# Reworking a three-helix minibinder against adenylate kinase

The starting design was a 69-residue minibinder with three helices and no reliably predicted way of sitting on its target, adenylate kinase from Stenotrophomonas maltophilia. All structures and binding changes here were computed, not measured.

Target sequence: MRLVLLGPPGSGKGTQATRLKEKLGIAHISTGDMLRAEIAAGSELGKQAKAVMDAGNLVSDDILLGMLESRLTQADVAKGFILDGYPRNVAQANAMDGLLAKIGQPLDAVVQLDVATELLVDRIAGRAKEQGRADDSPEAVRQRLQVYNDQTAPVVDFYAARGTLARVDGVGELDEIEARILAAIKG

Starting binder: SRRRRRFRRRLRRAMDLLRQTPPTEDNLEEFFDFMFEAVREFIDSDDDDDYEEAVNEIYDFYFDFYDDF

In silico complex, binder last:
Amino acid sequence: MRLVLLGPPGSGKGTQATRLKEKLGIAHISTGDMLRAEIAAGSELGKQAKAVMDAGNLVSDDILLGMLESRLTQADVAKGFILDGYPRNVAQANAMDGLLAKIGQPLDAVVQLDVATELLVDRIAGRAKEQGRADDSPEAVRQRLQVYNDQTAPVVDFYAARGTLARVDGVGELDEIEARILAAIKG
Amino acid sequence: SRRRRRFRRRLRRAMDLLRQTPPTEDNLEEFFDFMFEAVREFIDSDDDDDYEEAVNEIYDFYFDFYDDF
């Protein structure tokens, strides 16, 4: 089972990815964790990423794709994976589909967690307070969500056009949302 | 330390400013530029442990961005 999990900030996609990892026995791959691991290991891609980050720049799509390719060759990914935090745009989606086709591991589903904007605003404010972070204004949160939606809408359309997209209601208890995801990926 | 508390206050302020702006690539690169300037001010001391912790806090924000956005 090879999945991508899409969802805006505050949607709970990371929590659901962890739950699905345990339920399905597959690897959870996050872009942040890949960066962290490659930098800590001092790999060639980790050194390149560190140099870019130290210069105040974002890590390039080529470096991220290379890290993903390296991650997908590891033994714990052999049963499948849940990918979180990638792709974030259509260029990345195209690159990933090309990579997965090359290694014979096409996606089974892309799951979009749908949550109303006002619930996301409430979740983001509550989450930041629980983690000891400064509270965001509701207007700032709404602006961030608009950028996410503008960047992600083409990615959602990309996968919908391929018939691999499943939309799931992300509102409810954690067990309820997990059950909706499991039902959606089974057909 | 006093330098670590000052750096954390600047990081918190910078994060608040970033959260009030769209998280575009240009805005994130401005955030990193600002934070590396802050690290340089912090590095004027010879405390290597405080330097490493400051850099790791910037990296943690970077990693969180990729996980949460």

Every swap was made in the binder, and each mutant was compared with the parent sequence, the best design up to that point.

## Arg12Glu, Tyr66Leu and Asp67Asn

Arg12 sat in helix 1, Tyr66 and Asp67 in helix 3, none with assignable contacts. With these swaps, the binder's predicted hold was essentially unchanged. The mutant also lacked a dependable pose, leaving nothing to interpret, and the starting design stayed.

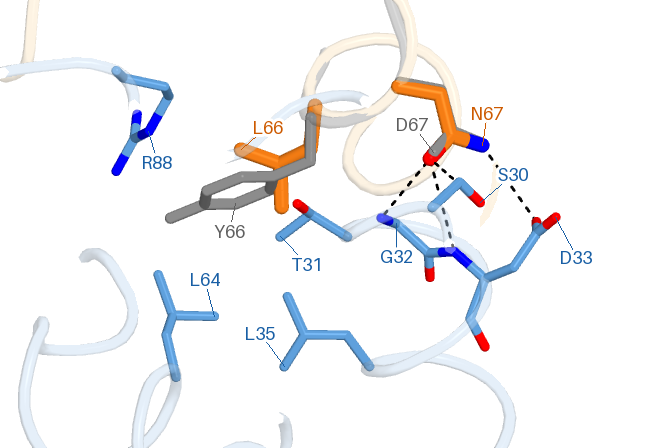
Asp67Asn and Tyr66Leu, with old side chains in gray and new in orange, near target Ser30, Thr31 and Arg88 in blue. Throughout, dashed lines are the polar contacts of just the one model drawn; the description keeps to bonds found in a majority of the models.

## Phe36Met and Val55Lys

Phe36 in helix 2 and Val55 in helix 3 likewise had no defined partners. The predicted binding outcome was a gain, and this mutant became the parent sequence.

A clear pose emerged, with both new side chains against target Asp54 and Lys55 forming a salt bridge to it, despite the positive target Lys50 nearby. Charge pairing and a flexible methionine may have settled the binder, though neither swap was tested alone.

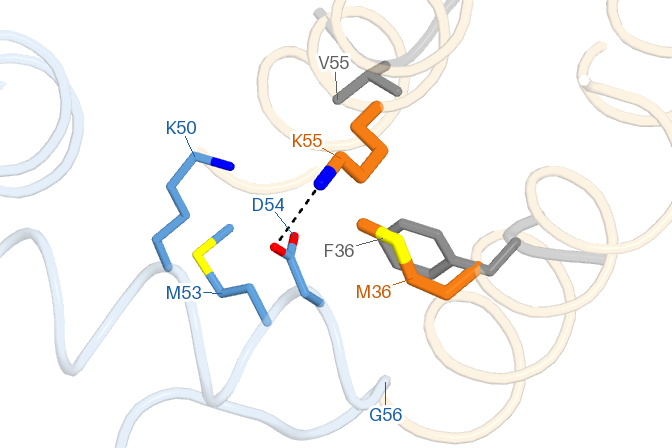
Phe36Met and Val55Lys beside target Lys50, Met53 and Asp54.

## Glu52Asp, Tyr59Lys and Asp60Tyr

In helix 3, Glu52 formed a salt bridge with target Lys50, and Asp60 grazed target Arg36. Tyr59 hydrogen-bonded to target Lys50 and Asp54 and lay against Lys50 and Met53. The prediction amounted to a large setback.

No reliable pose remained. Replacing the tyrosine ring with a positive charge near target Lys50 is one plausible cause.

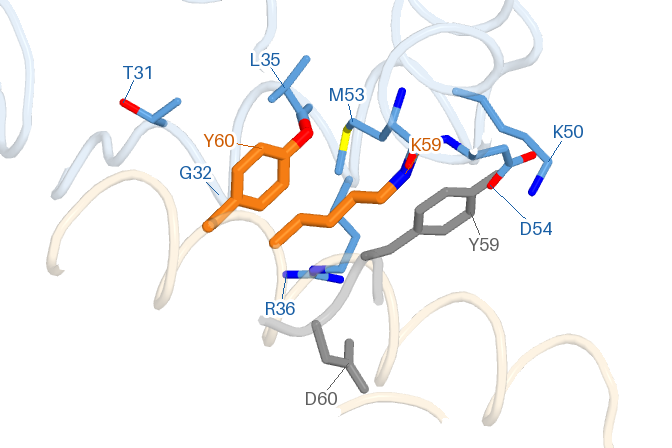
Tyr59Lys and Asp60Tyr near target Arg36, Lys50 and Asp54.

## Phe63Ala

Phe63, in helix 3, covered target Gly32, Leu35, Arg36, Ile39 and Met53. With alanine there, predicted affinity went down. The pose became uncertain, suggesting that this particular parent relied on the ring's nonpolar packing to stay seated.

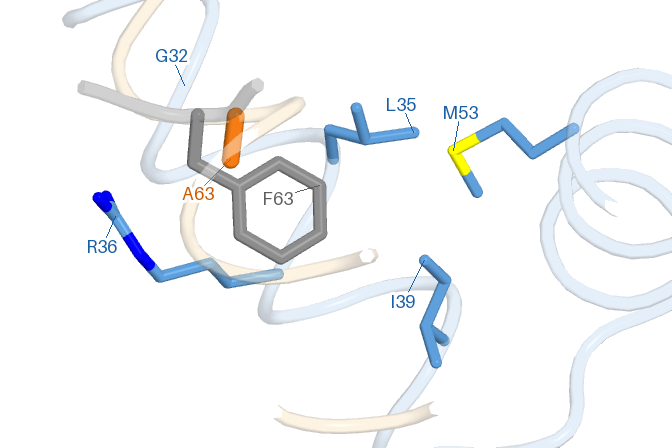
Phe63Ala facing target Leu35, Ile39 and Met53.

## Arg19Leu and Arg40Met

Arg19 in helix 1 sat near the like-charged target Arg133, while Arg40 in helix 2 hydrogen-bonded to the backbone of target Asp54. With both swaps, the modelled hold loosened sharply.

The binder could no longer be placed with confidence. Losing polar contacts may have outweighed any relief from repulsion, but the two effects could not be separated.

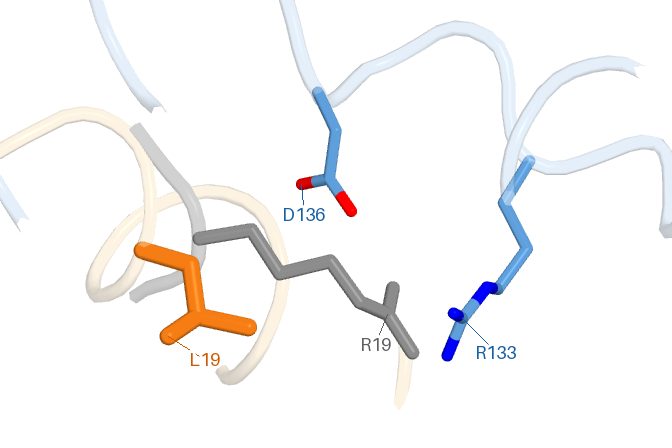
Arg19Leu, laid onto the parent's pose, near target Arg133 and Asp136.

## Tyr62His

Tyr62 in helix 3 nestled among target Leu35, Met53, Leu58 and Val59 and hydrogen-bonded to the Val59 backbone. Against the parent sequence, the computed binding outcome was a loss.

His62 kept only target Met53 and Leu58. Binder Phe65 picked up that same leucine, but Glu52 lost its salt bridge to target Lys50. The smaller, more polar ring probably suited this greasy patch less well.

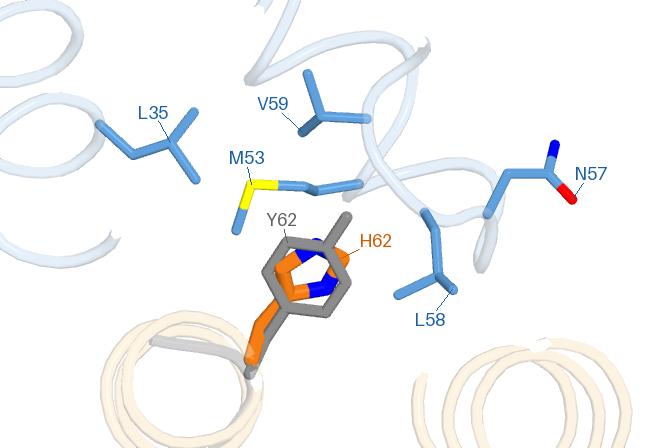
Tyr62His among target Met53, Leu58 and Val59.

## Asp16Glu and Leu28Glu

Asp16 in helix 1 touched target Asp135 despite their shared charge, and Leu28 in helix 2 rested on target Leu58. The result was a large predicted setback.

No trustworthy pose survived. Glu28 likely put a charge against nonpolar surface, while Glu16 would have kept the existing repulsion.

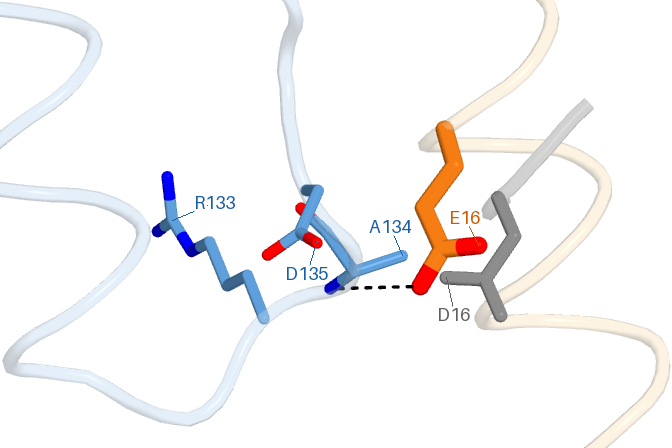
Asp16Glu near target Arg133, Ala134 and Asp135.

## Phe63Gly

This swap removed the side chain that spanned target Gly32, Leu35, Arg36, Ile39 and Met53. Predicted affinity fell. The placement was again uncertain, perhaps because glycine both gave up packing and made helix 3 more flexible.

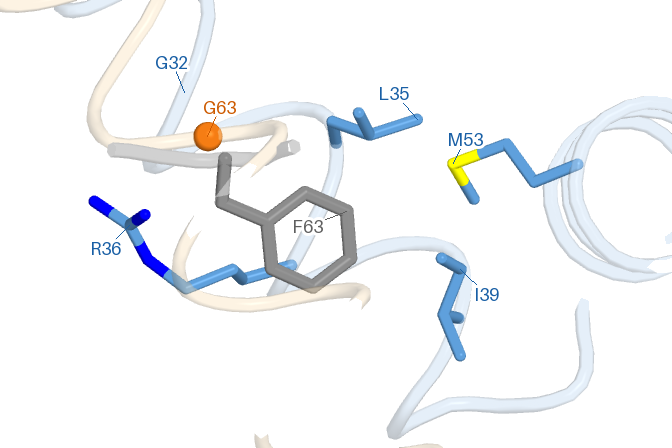
Phe63Gly facing target Gly32, Leu35 and Arg36.

## Glu29Gln, Phe63Ala and Tyr66Leu

Glu29 in helix 2 touched target Leu58, Phe63 covered the patch around target Leu35, and Tyr66 met target Thr31, Leu35, Leu64 and Arg88. With all three swapped, the predicted hold stayed about the same, and the parent sequence was kept.

Ala63 retained target Gly32 and Arg36, and Leu66 only target Thr31. New contacts may have compensated: Gln29 hydrogen-bonded to target Asn57, Tyr59 reached target Ile39, and Asp60 paired with target Arg36.

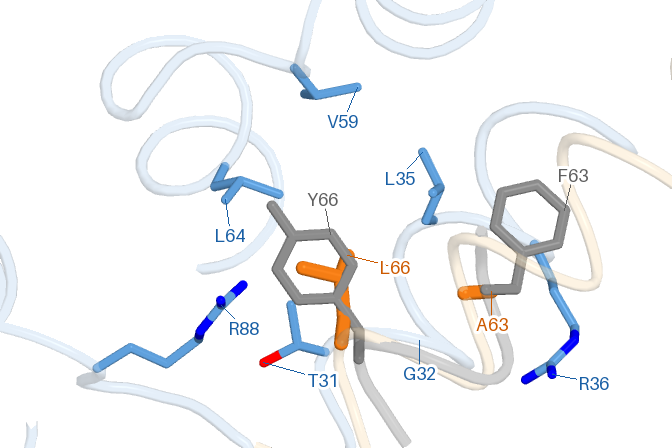
Tyr66Leu and Phe63Ala near target Thr31, Gly32 and Arg36.

## Phe32Met

Phe32 in helix 2 lay against target Met53 and Gly56. The modelled binding outcome was a gain, and the swap was carried forward.

Met32 kept both partners, while binder Met36 gained target Met53 and binder Tyr66 lost target Leu35. A flexible chain may have let helix 2 settle more comfortably than the rigid ring did.

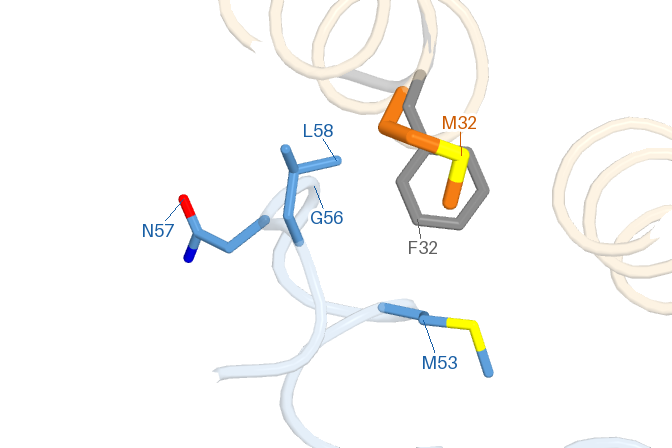
Phe32Met beside target Met53 and Gly56.

## Pro23Leu, Met35Ala and Tyr66Leu

Loop residue Pro23 touched target Arg144 and Val147, Met35 in helix 2 had no lasting target contact, and Tyr66 met target Thr31, Leu64 and Arg88. Together the swaps were a predicted improvement, and all three entered the parent sequence.

Leu23 only brushed target Val147 and Gln151, Ala35 stayed off the interface, and Leu66 kept target Thr31. These thinner contacts did not explain the gain. It may have arisen elsewhere, as Asp60 formed a salt bridge with target Arg36 and Phe69 a backbone hydrogen bond with target Lys13.

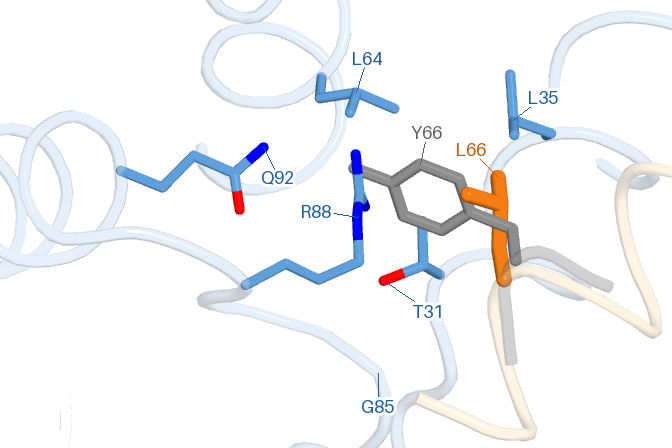
Tyr66Leu near target Thr31, Leu64 and Arg88.

## Thr24Leu

Thr24, in the same loop, skimmed target Val147 and Gln151. Computed affinity dropped with leucine.

Leu24 made firmer contact with target Val147, but binder Asp16 was again close to target Asp135. That renewed repulsion may have cost more than the packing earned.

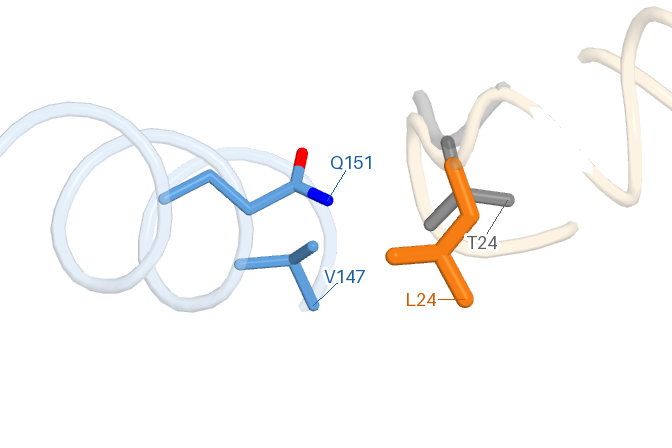
Thr24Leu beside target Val147 and Gln151.

## Asp33Tyr, Met36Ile and Phe63Gly

In helix 2, Asp33 shared a backbone hydrogen bond with target Gly56, and Met36 lay across target Met53, Asp54 and Gly56. Phe63 still covered the patch around target Leu35. With these swaps, the expected hold loosened greatly.

Tyr33 touched target Gly56 without the bond, Ile36 kept only target Asp54, and Gly63 scarcely reached its patch. Weakening both helices' contacts at once probably explained the size of the loss.

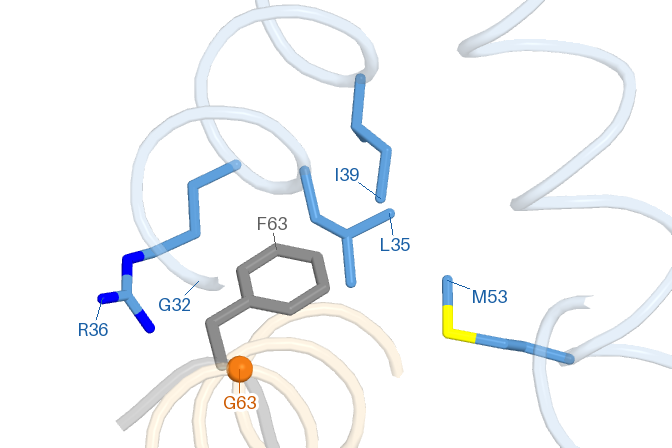
Phe63Gly opposite target Leu35, Arg36 and Ile39.

## Thr21Gly, Arg40Tyr and Phe63Ala

Loop residue Thr21 grazed target Arg144, Arg40 bonded to the backbone of target Asp54, and Phe63 sat over target Leu35 and its neighbors. Relative to the parent sequence, the predicted outcome was a loss.

Gly21 and Tyr40 preserved the old contacts, while Ala63 kept just target Gly32 and Arg36. Lost packing, a floppier loop or the missing charge could each have contributed.

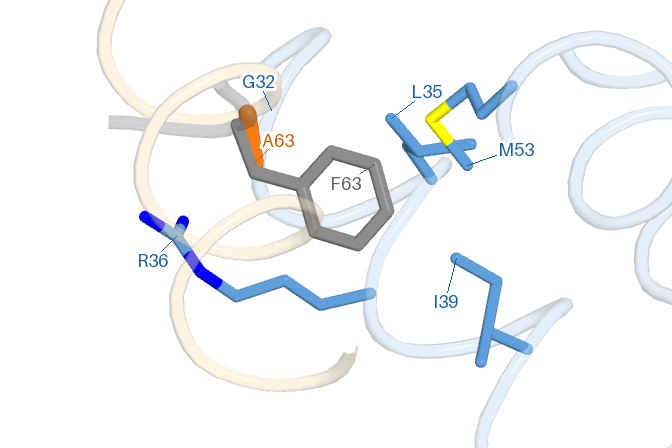
Phe63Ala near target Gly32, Arg36 and Met53.

## Phe65Trp

Phe65 in helix 3 had no consistent partner on the target. The swap was a neutral change in predicted binding and was not kept.

Trp65 reached target Arg88, while binder Pro22 traded target Gln143 and Val147 for Ile124, and Thr21 replaced Arg19 in bonding to target Arg144. Gains and losses apparently cancelled.

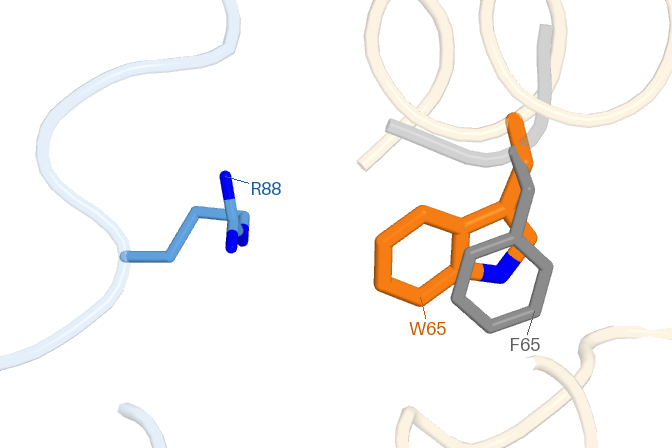
Phe65Trp beside target Arg88.

## Phe63Ala

In the current parent, Phe63 still touched target Gly32, Leu35, Arg36, Ile39 and Met53. With this swap alone, predicted affinity was roughly flat, and phenylalanine stayed.

Ala63 kept target Gly32 and Arg36, while binder Tyr59 picked up target Ile39 and Tyr62 target Leu35. The swaps adopted since the first alanine mutant may have steadied the pose enough for neighboring rings to fill in.

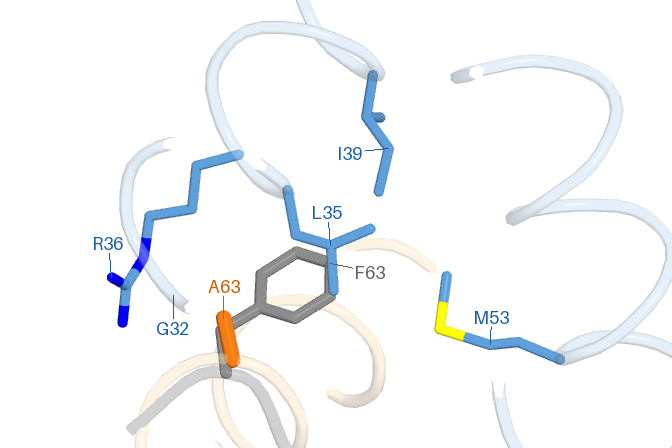
Phe63Ala opposite target Gly32, Leu35 and Ile39.

## Leu28Met, Glu29Gln and Tyr62His

All three original residues touched target Leu58, and Tyr62 also met target Met53 and Val59. With these swaps, the predicted hold loosened dramatically.

Met28 and Gln29 stayed on target Leu58, and Gln29 added hydrogen bonds to target Gly56 and Asn57. His62 kept the bond to the backbone of target Val59 but lost its packing there. Histidine was a likely contributor, given its earlier loss alone, though the contacts did not explain so large a drop.

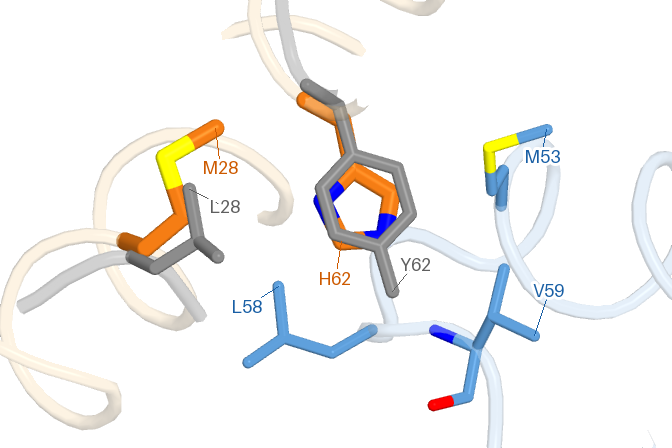
Tyr62His and Leu28Met around target Met53, Leu58 and Val59.

## The final design

The best design carried Pro23Leu, Phe32Met, Met35Ala, Phe36Met, Val55Lys and Tyr66Leu. It was predicted to bind far better than the start, with a confidently modelled interface.

Final binder: SRRRRRFRRRLRRAMDLLRQTPLTEDNLEEFMDFAMEAVREFIDSDDDDDYEEAKNEIYDFYFDFLDDF

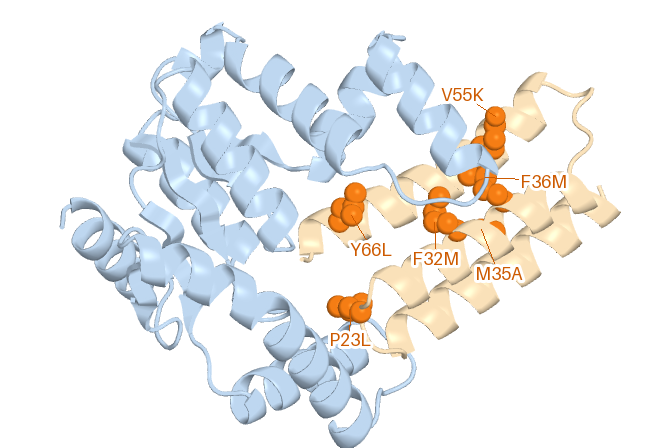
The final complex, with the target in pale blue, the binder in pale orange and the changed side chains as orange spheres.

## What this target wants from a binder

The predictions favored covering target Met53 through Val59 with helices 2 and 3. That meant flexible methionines at binder positions 32 and 36, leucine at 28, and tyrosines at 59 and 62, which combined packing with hydrogen bonds. Single swaps supported Met32 and Tyr62 most directly. Phe63 covered the target helix around Leu35, although alanine was tolerated in some backgrounds, and leucine sufficed at 66.

Around this core, the favored design paired binder Lys55 with target Asp54, Glu52 with target Lys50, Asp60 and Asp64 with target Arg36, and Glu25 with target Arg88.

The predictions disfavored histidine at binder position 62 and glycine at 63 in every mutant that carried them. Charges at 28 or 59, and nonpolar replacements for Arg19 and Arg40, also looked risky, though these appeared only in combined swaps. Extra bulk at 24 or 65 added contact without improving predicted binding.